The target was UPF0102 protein A3E39_00830 from Bacteria candidate phyla, or possibly one domain of it.

Target sequence: MTQERRDLGARGEDLAADFFVKRGFRVIAKNWRCRAGEIDLVVLKGVDLRVIEVKTRKSLGAGYPEEAVTNRKLDHMEAVIVDFLEHHPGLPEDVHFDVLAIVIAPTGVPSFRYIPDIE

Starting minibinder: MSAEERLEAYLERLRAFARTLLESGLVEGIEVDFDPGAGIARLRARTASGDEATFPLRISAEERSSEVLRSVIRTRRAIRRWRRELAR

In silico complex, binder last:
């Protein structure tokens, strides 16, 4: 992965965290990794626990990044959140899997498309 | 802990899961049927309109907490998908 891609991904994840904080969520984890894989963002508001796949692209053309998540990716996200919950007892078990698609304009202004419950 | 005690603890977790489905409004009715000989649980879910579906939980009574948790998460996802499809 190039430095530019790592910088874009890191910025996208920071923008995603801010997006959910502004909506009353607390960020529980960023870039959690285990043997089964990784998840980008875990957020919580009351008992509403959400695992967010963050997809970021620069606006070099029209449109949002592909919003679909493969069944294989969902299985990996599921395995990772199970591991996460074992390390963090007391969190809700009613888990939601979401996508946040982000496009960053040449001006630096971000745009968001939030897709809840992508199962 | 005896095998019987482990099974009862496991069944209590399944009943608790079923209660959360009812309390959230995801289903109007739900029944849990467990075959201890086969180690397979089945969830029969019903909507207010009378639609029904069965969701197998393919976990053994000897599975660890993480394996049960994974099965619960997977089953909730399947039920949400079923409800979403009915709403279309």
């Amino acid at each position: 992965m190039t430095q530019e891609r790592r910088d874009l991904g890191a910025r996208g994840e920071d923008l995603a965290a801010d997006f959910f904080v502004k909506r009353g969520f607390r960020v529980i984890a960023k870039n959690w990794r285990c043997r089964a894989g990784e998840i980008d963002l875990v957020v919580l508001k009351g008992v509403d626990l959400r695992v967010i796949e963050v997809k970021t692209r620069k606006s070099l053309g029209a449109g949002y990044p592909e919003e679909a998540v493969t069944n294989r990716k969902l299985d990996h996200m599921e395995a990772v959140i199970v591991d996460f919950l074992e390390h963090h007892p007391g969190l809700p078990e009613d888990v939601h899997f979401d996508v946040l698609a982000i496009v960053i304009a040449p001006t630096g202004v971000p745009s968001f498309r939030y897709i809840p419950d992508i199962e | 802990m005896s095998a019987e005690e482990r099974l009862e603890a496991y069944l209590e977790r399944l009943r608790a899961f079923a209660r959360t489905l009812l309390e959230s409004g995801l289903v109007e009715g739900i029944e849990v049927d467990f075959d201890p000989g086969a180690g397979i649980a089945r969830l029969r879910a019903r909507t207010a309109s009378g639609d029904e579906a069965t969701f197998p939980l393919r976990i053994s009574a000897e599975e660890r907490s993480s394996e049960v948790l994974r099965s619960v998460i997977r089953t909730r996802r399947a039920i949400r998908r079923w409800r979403r499809e009915l709403a279309r």

Every structure and every binding outcome here was predicted by computation, not measured.

We began with V72->Q, on the binder's second helix, and predicted affinity improved greatly. Valine had made no steady contact, and glutamine only grazed the target's E93. More happened nearby: binder R70 and R77 gained hydrogen bonds to the target backbone at D75 and I118, and binder R74 formed a salt bridge with D75, while binder I73 left target E78. The benefit may therefore have come from how the whole helix settled. This design became the reference.

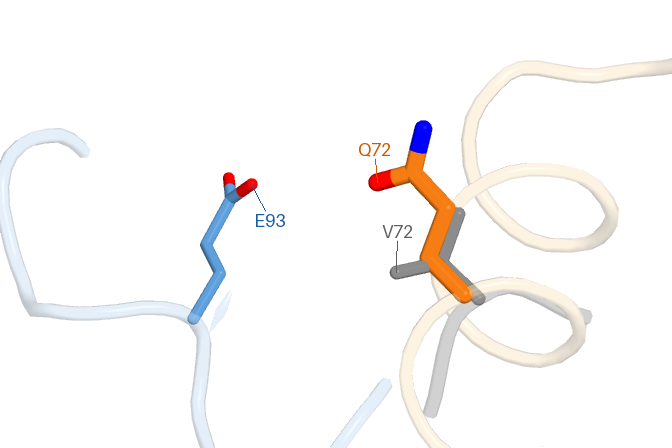
V72->Q beside target E93, with the old side chain in gray, the new one in orange and the target in blue. Dashes in these pictures mark polar contacts in a single prediction; the text follows the consensus of the predictions, so the two can differ.

The variant T20->V, on the first helix, showed a computed loss in affinity. Neither threonine nor the similarly sized, nonpolar valine made steady contact with the target. Elsewhere, binder R64 gained a salt bridge to target E93 and binder S66 a hydrogen bond to E86, so the contacts did not explain the loss. We kept threonine.

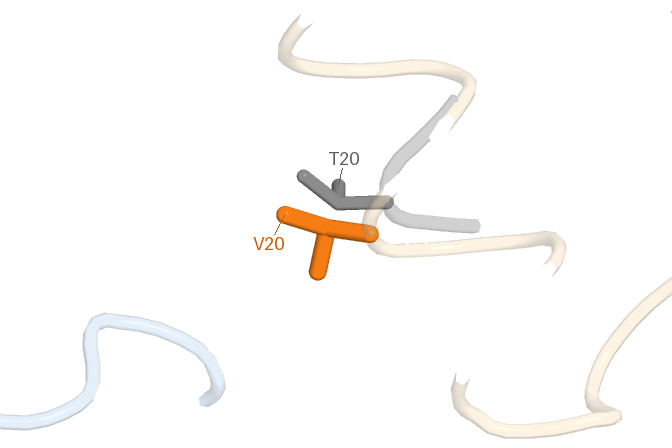
T20->V, with no target residue close enough to show.

Relative to the reference, R81->E weakened the modelled association. On the second helix, arginine had rested against the target's E119. Glutamate did too, but that brought like charges together, and binder R77 lost its hydrogen bond to the backbone of I118. Repulsion was the likely cause, and arginine stayed.

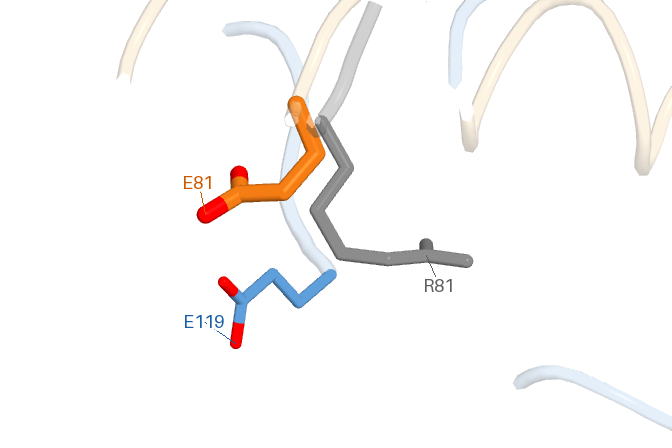
R81->E with target E119.

After R76->G, the binder was predicted to bind much more tightly. This second-helix arginine had lain against the target's D94 and formed a salt bridge with it, whereas glycine hardly reached it. But the first helix now joined in: binder R13 paired with target E93, and binder F17 settled against E93 and D94. Meanwhile binder R70 and R74 lost their bonds to D75, and R70 left V82.

Glycine usually costs a helix some stability, but here removing a long side chain plausibly made room for the first helix to approach the target. The reference now carried V72->Q + R76->G.

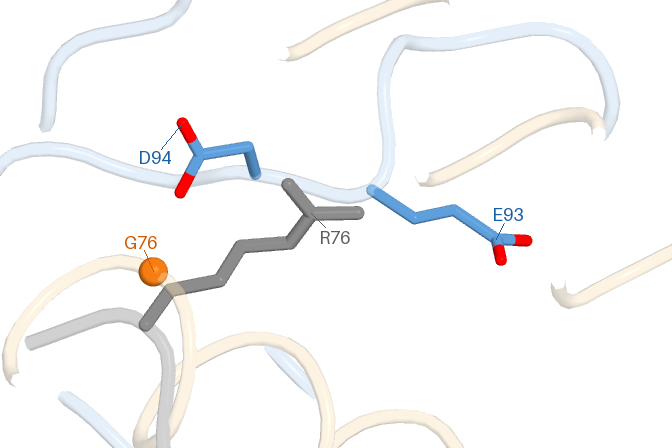
R76->G with target E93 and D94.

For the S66->E variant, computed affinity declined. The backbone of this second-helix serine had hydrogen-bonded to the target's E86. Glutamate instead lay against V82 and E86, and although binder S65 picked up a hydrogen bond to E86, binder R81 lost its salt bridge to E119. That distant loss may have mattered, as may the closeness of two acids. We retained serine.

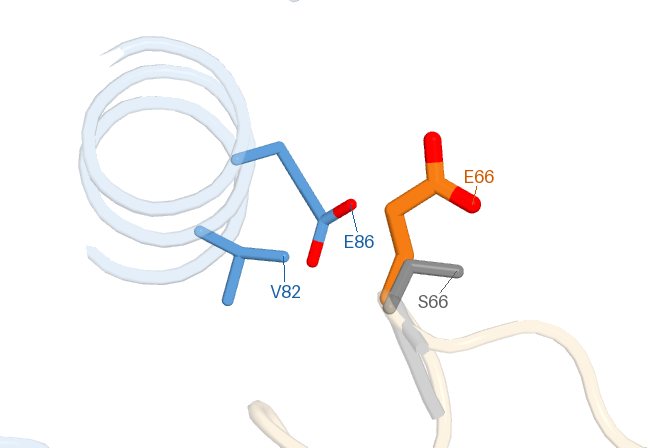
S66->E with target V82 and E86.

The variant A87->R gave essentially no change in predicted affinity. At this far end of the second helix, neither alanine nor arginine held a contact with the target, so the added charge had no evident partner. The reference stood.

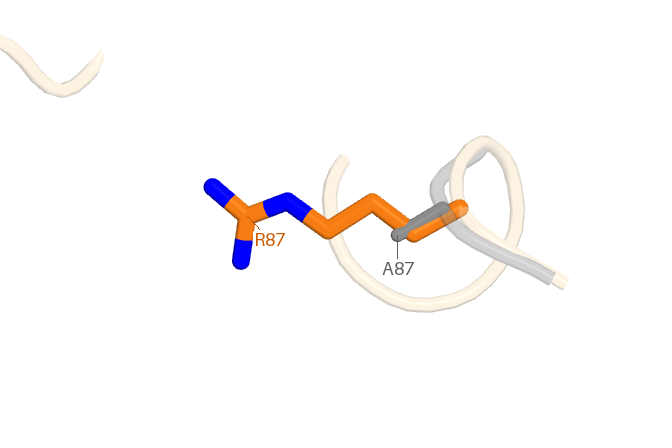
A87->R, with no target residue in range.

Compared with the reference, R42->Y strengthened the computed association. Position 42 lay on the binder's second strand, and neither side chain engaged the target. The contact gained was elsewhere, a hydrogen bond from binder S65 to target E86. Trading a charge for an aromatic ring may have adjusted the binder's own fold, but the contacts gave no direct explanation. Tyrosine was carried forward, making the reference V72->Q + R76->G + R42->Y.

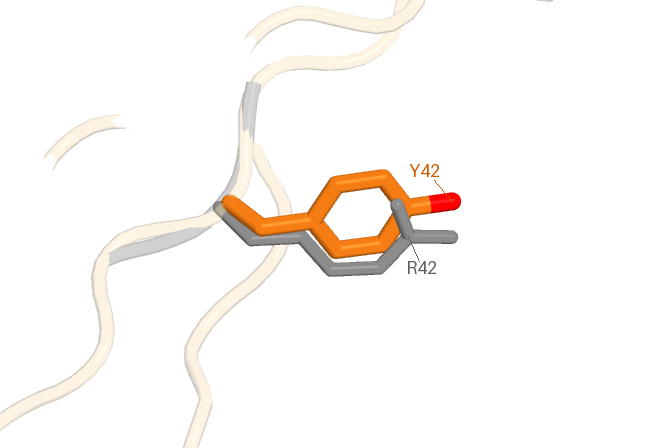
R42->Y, with no target residue near enough to draw.

With S66->Y, the binder was expected to bind about as before. The backbone hydrogen bond to target E86 disappeared, and the ring lay against the target's A79 and V82. That nonpolar contact perhaps made up for the lost bond, but with no clear gain, serine remained.

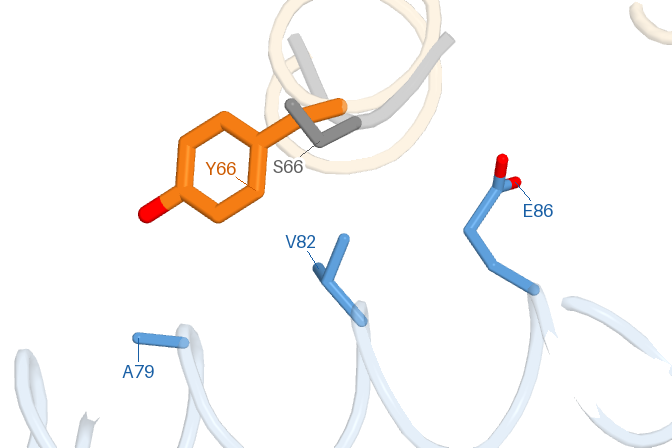
S66->Y with target A79, V82 and E86.

When S66->E was tried on this newer reference, predicted affinity held steady. The backbone bond to target E86 was again lost, but glutamate now leaned only on V82, and binder R13 gained a salt bridge with E86. So that backbone bond seemed dispensable, and the earlier penalty apparently depended on the surrounding design. The substitution was not adopted.

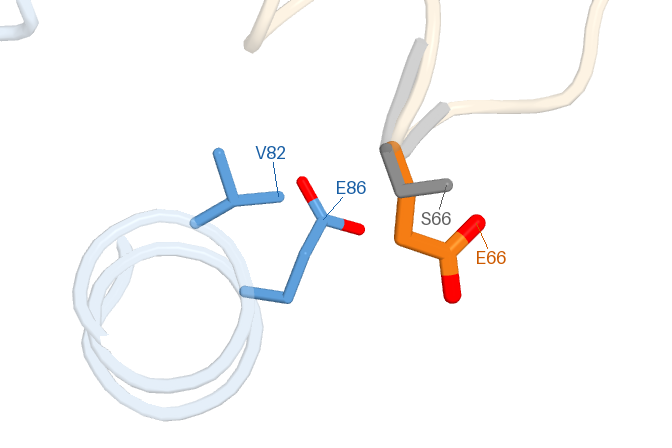
S66->E in the design carrying Y42, with target V82 and E86.

The variant F17->Y brought a large loss in computed affinity. On the first helix, phenylalanine had rested on the target's E93 and D94. Tyrosine kept that arrangement and added a hydrogen bond to D94, and binder R70 reached V82. However, binder T20 left target V47, L69 left E86, and R80 lost its hydrogen bond to H96. Accommodating the hydroxyl probably shifted the fit at a cost greater than the new bond was worth. We kept phenylalanine.

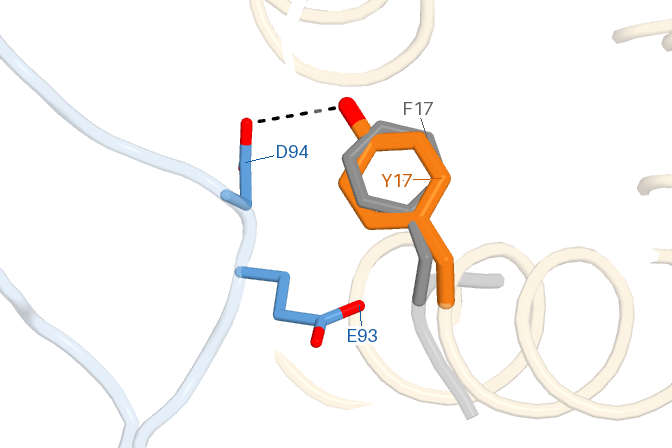
F17->Y with target E93 and D94.

Against the reference, T20->R sharply weakened the predicted association. By this stage threonine touched the target's V47. Arginine kept that contact, reached P92 and formed a salt bridge with E93, while binder Q72 also pressed against E93. But binder R13 lost both its packing and its salt bridge there, and S65 lost its hydrogen bond to E86. The new arginine seemed to displace an existing partner of E93, and it was dropped.

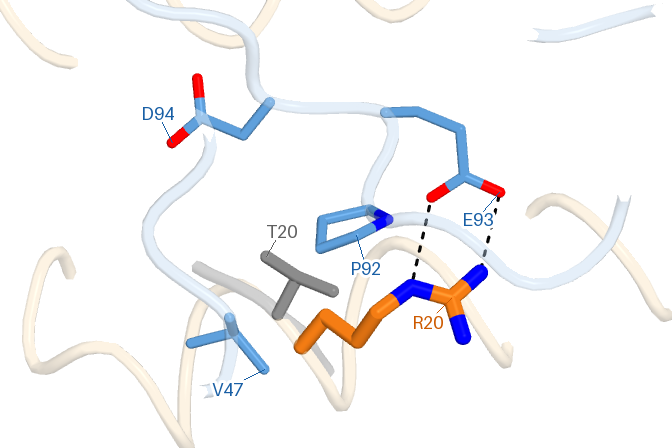
T20->R with target V47, P92, E93 and D94.

After A87->R, now in the design carrying Y42, modelled binding was much as before. Once again neither residue made steady contact, consistent with a position outside the interface. Alanine stayed.

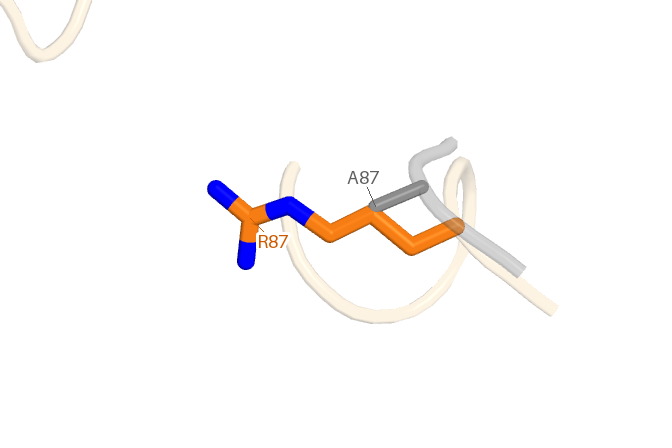
A87->R in the design carrying Y42, with no target residue in range.

For the L21->Y variant, predicted affinity fell steeply. This first-helix leucine had sat against the target's D94. Tyrosine did so too and added a hydrogen bond, but binder R13 and F17 no longer packed against E93, and T20 came away from V47. The larger ring probably pushed the helix out of place. As at position 17, a new bond to D94 came with losses around it, and the reference was unchanged.

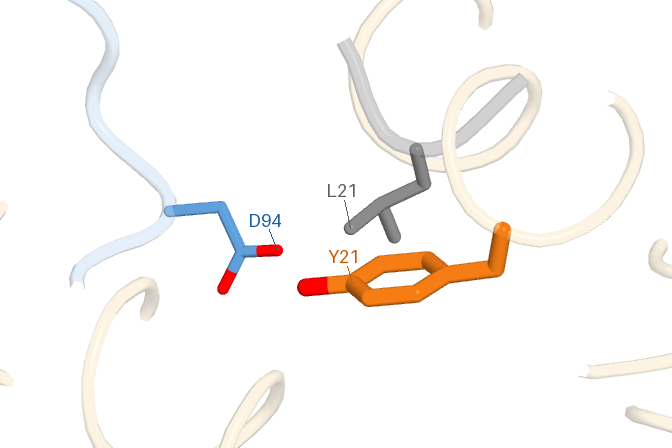
L21->Y with target D94.

The variant E23->K showed no real change in computed affinity. Both side chains, on the first helix, touched the target's V47. Valine is uncharged and both residues offer a stretch of hydrocarbon, which may be why reversing the charge mattered so little. We retained glutamate.

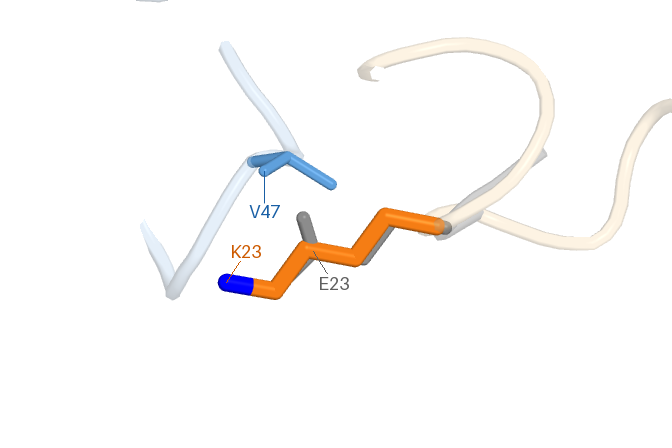
E23->K with target V47.

Relative to the reference, R80->F greatly weakened the modelled association. From the second helix, arginine had formed salt bridges with the target's D94 and D117, hydrogen-bonded to H96 and the backbone of V95, and rested against H96. The variant could not be placed on the target with confidence, so its contacts were unknown. Phenylalanine can supply neither the charge nor those hydrogen bonds, which suggested that this polar network was an anchor. Arginine stayed.

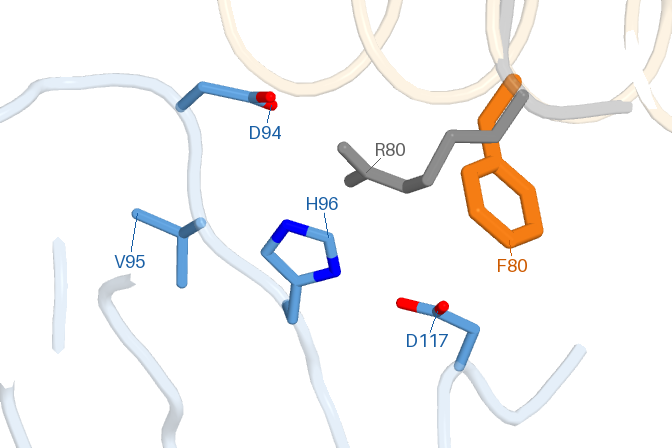
R80->F, overlaid on the reference's pose, with target D94, V95, H96 and D117.

With T20->V, revisited now that the first helix met the target, the binder was predicted to bind about as before. Valine preserved the contact with target V47 and also touched P92. In this setting the position appeared to accept a small side chain with or without a hydroxyl, though it had not accepted arginine. Threonine remained.

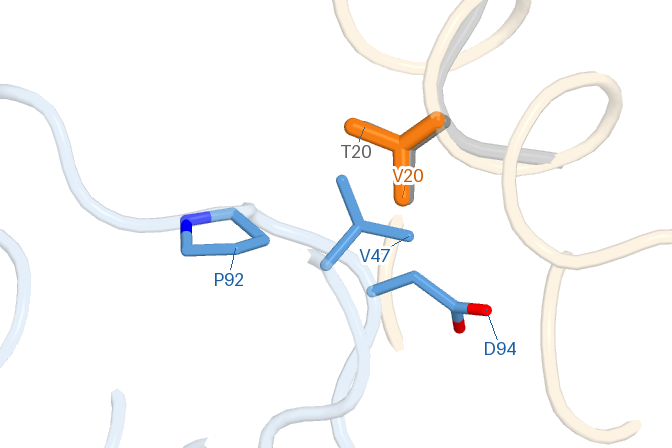
T20->V with target V47, P92 and D94.

For the E85->R variant, computed affinity held steady. Neither residue at this position, late in the binder's second helix, made steady contact. Binder L69 slipped off target E86 without apparent cost, and the substitution was not kept.

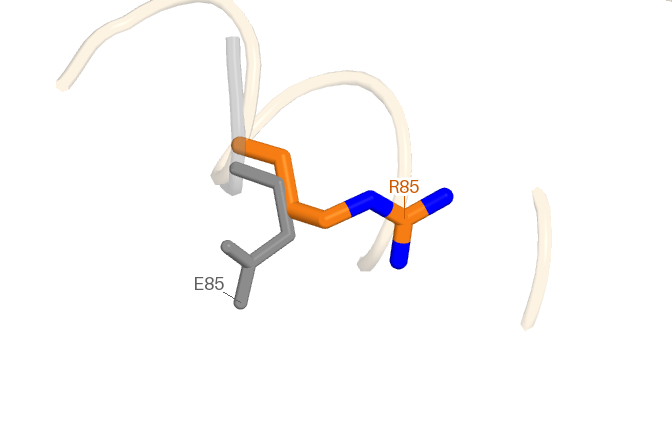
E85->R, with no target residue close enough to show.

The best design overall was therefore V72->Q + R76->G + R42->Y. It was predicted to bind far better than the starting design, with a confidently modelled interface.

Final sequence: MSAEERLEAYLERLRAFARTLLESGLVEGIEVDFDPGAGIAYLRARTASGDEATFPLRISAEERSSEVLRSQIRTGRAIRRWRRELAR

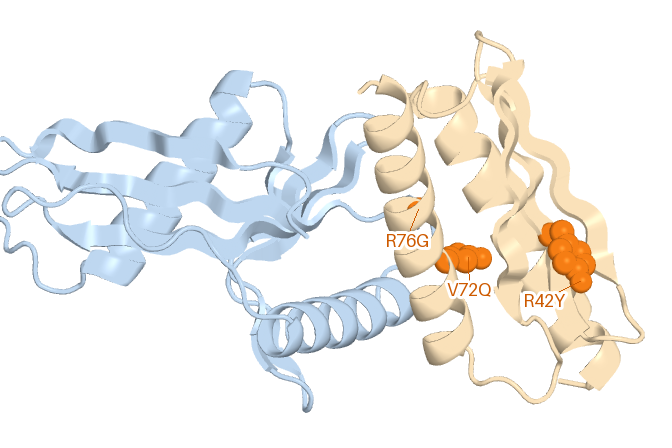
The final complex, with the target in pale blue, the binder in pale orange and the side chains that differ from the start as orange spheres.

So what did this target want? The predictions favored a helix that met its acidic surface with arginines. Binder R80 addressed target D94, D117, V95 and H96, while R81 and R84 paired with E119, R70 and R74 paired with E78, and R77 reached F97 and the backbone of I118. Nonpolar L69 and I73 covered the target's V82, L85, V95 and F97, and S65 and S66 bonded to E86. Of the arginines, only R80 and R81 were tested directly, apart from those replaced at 42 and 76, so the roles of the rest were inferred from contacts.

The predictions also favored a close fit around the target's E93 and D94: glycine at binder position 76, glutamine at 72, arginine at 13, phenylalanine at 17, leucine at 21 and a small residue at 20. Tyrosine at 42 helped from outside the interface, positions 23, 85 and 87 tolerated the changes tried, and position 66 depended on context. They disfavored an acid at 81, phenylalanine in place of R80, and larger side chains at 17, 20 or 21, even when these made a new hydrogen bond or salt bridge.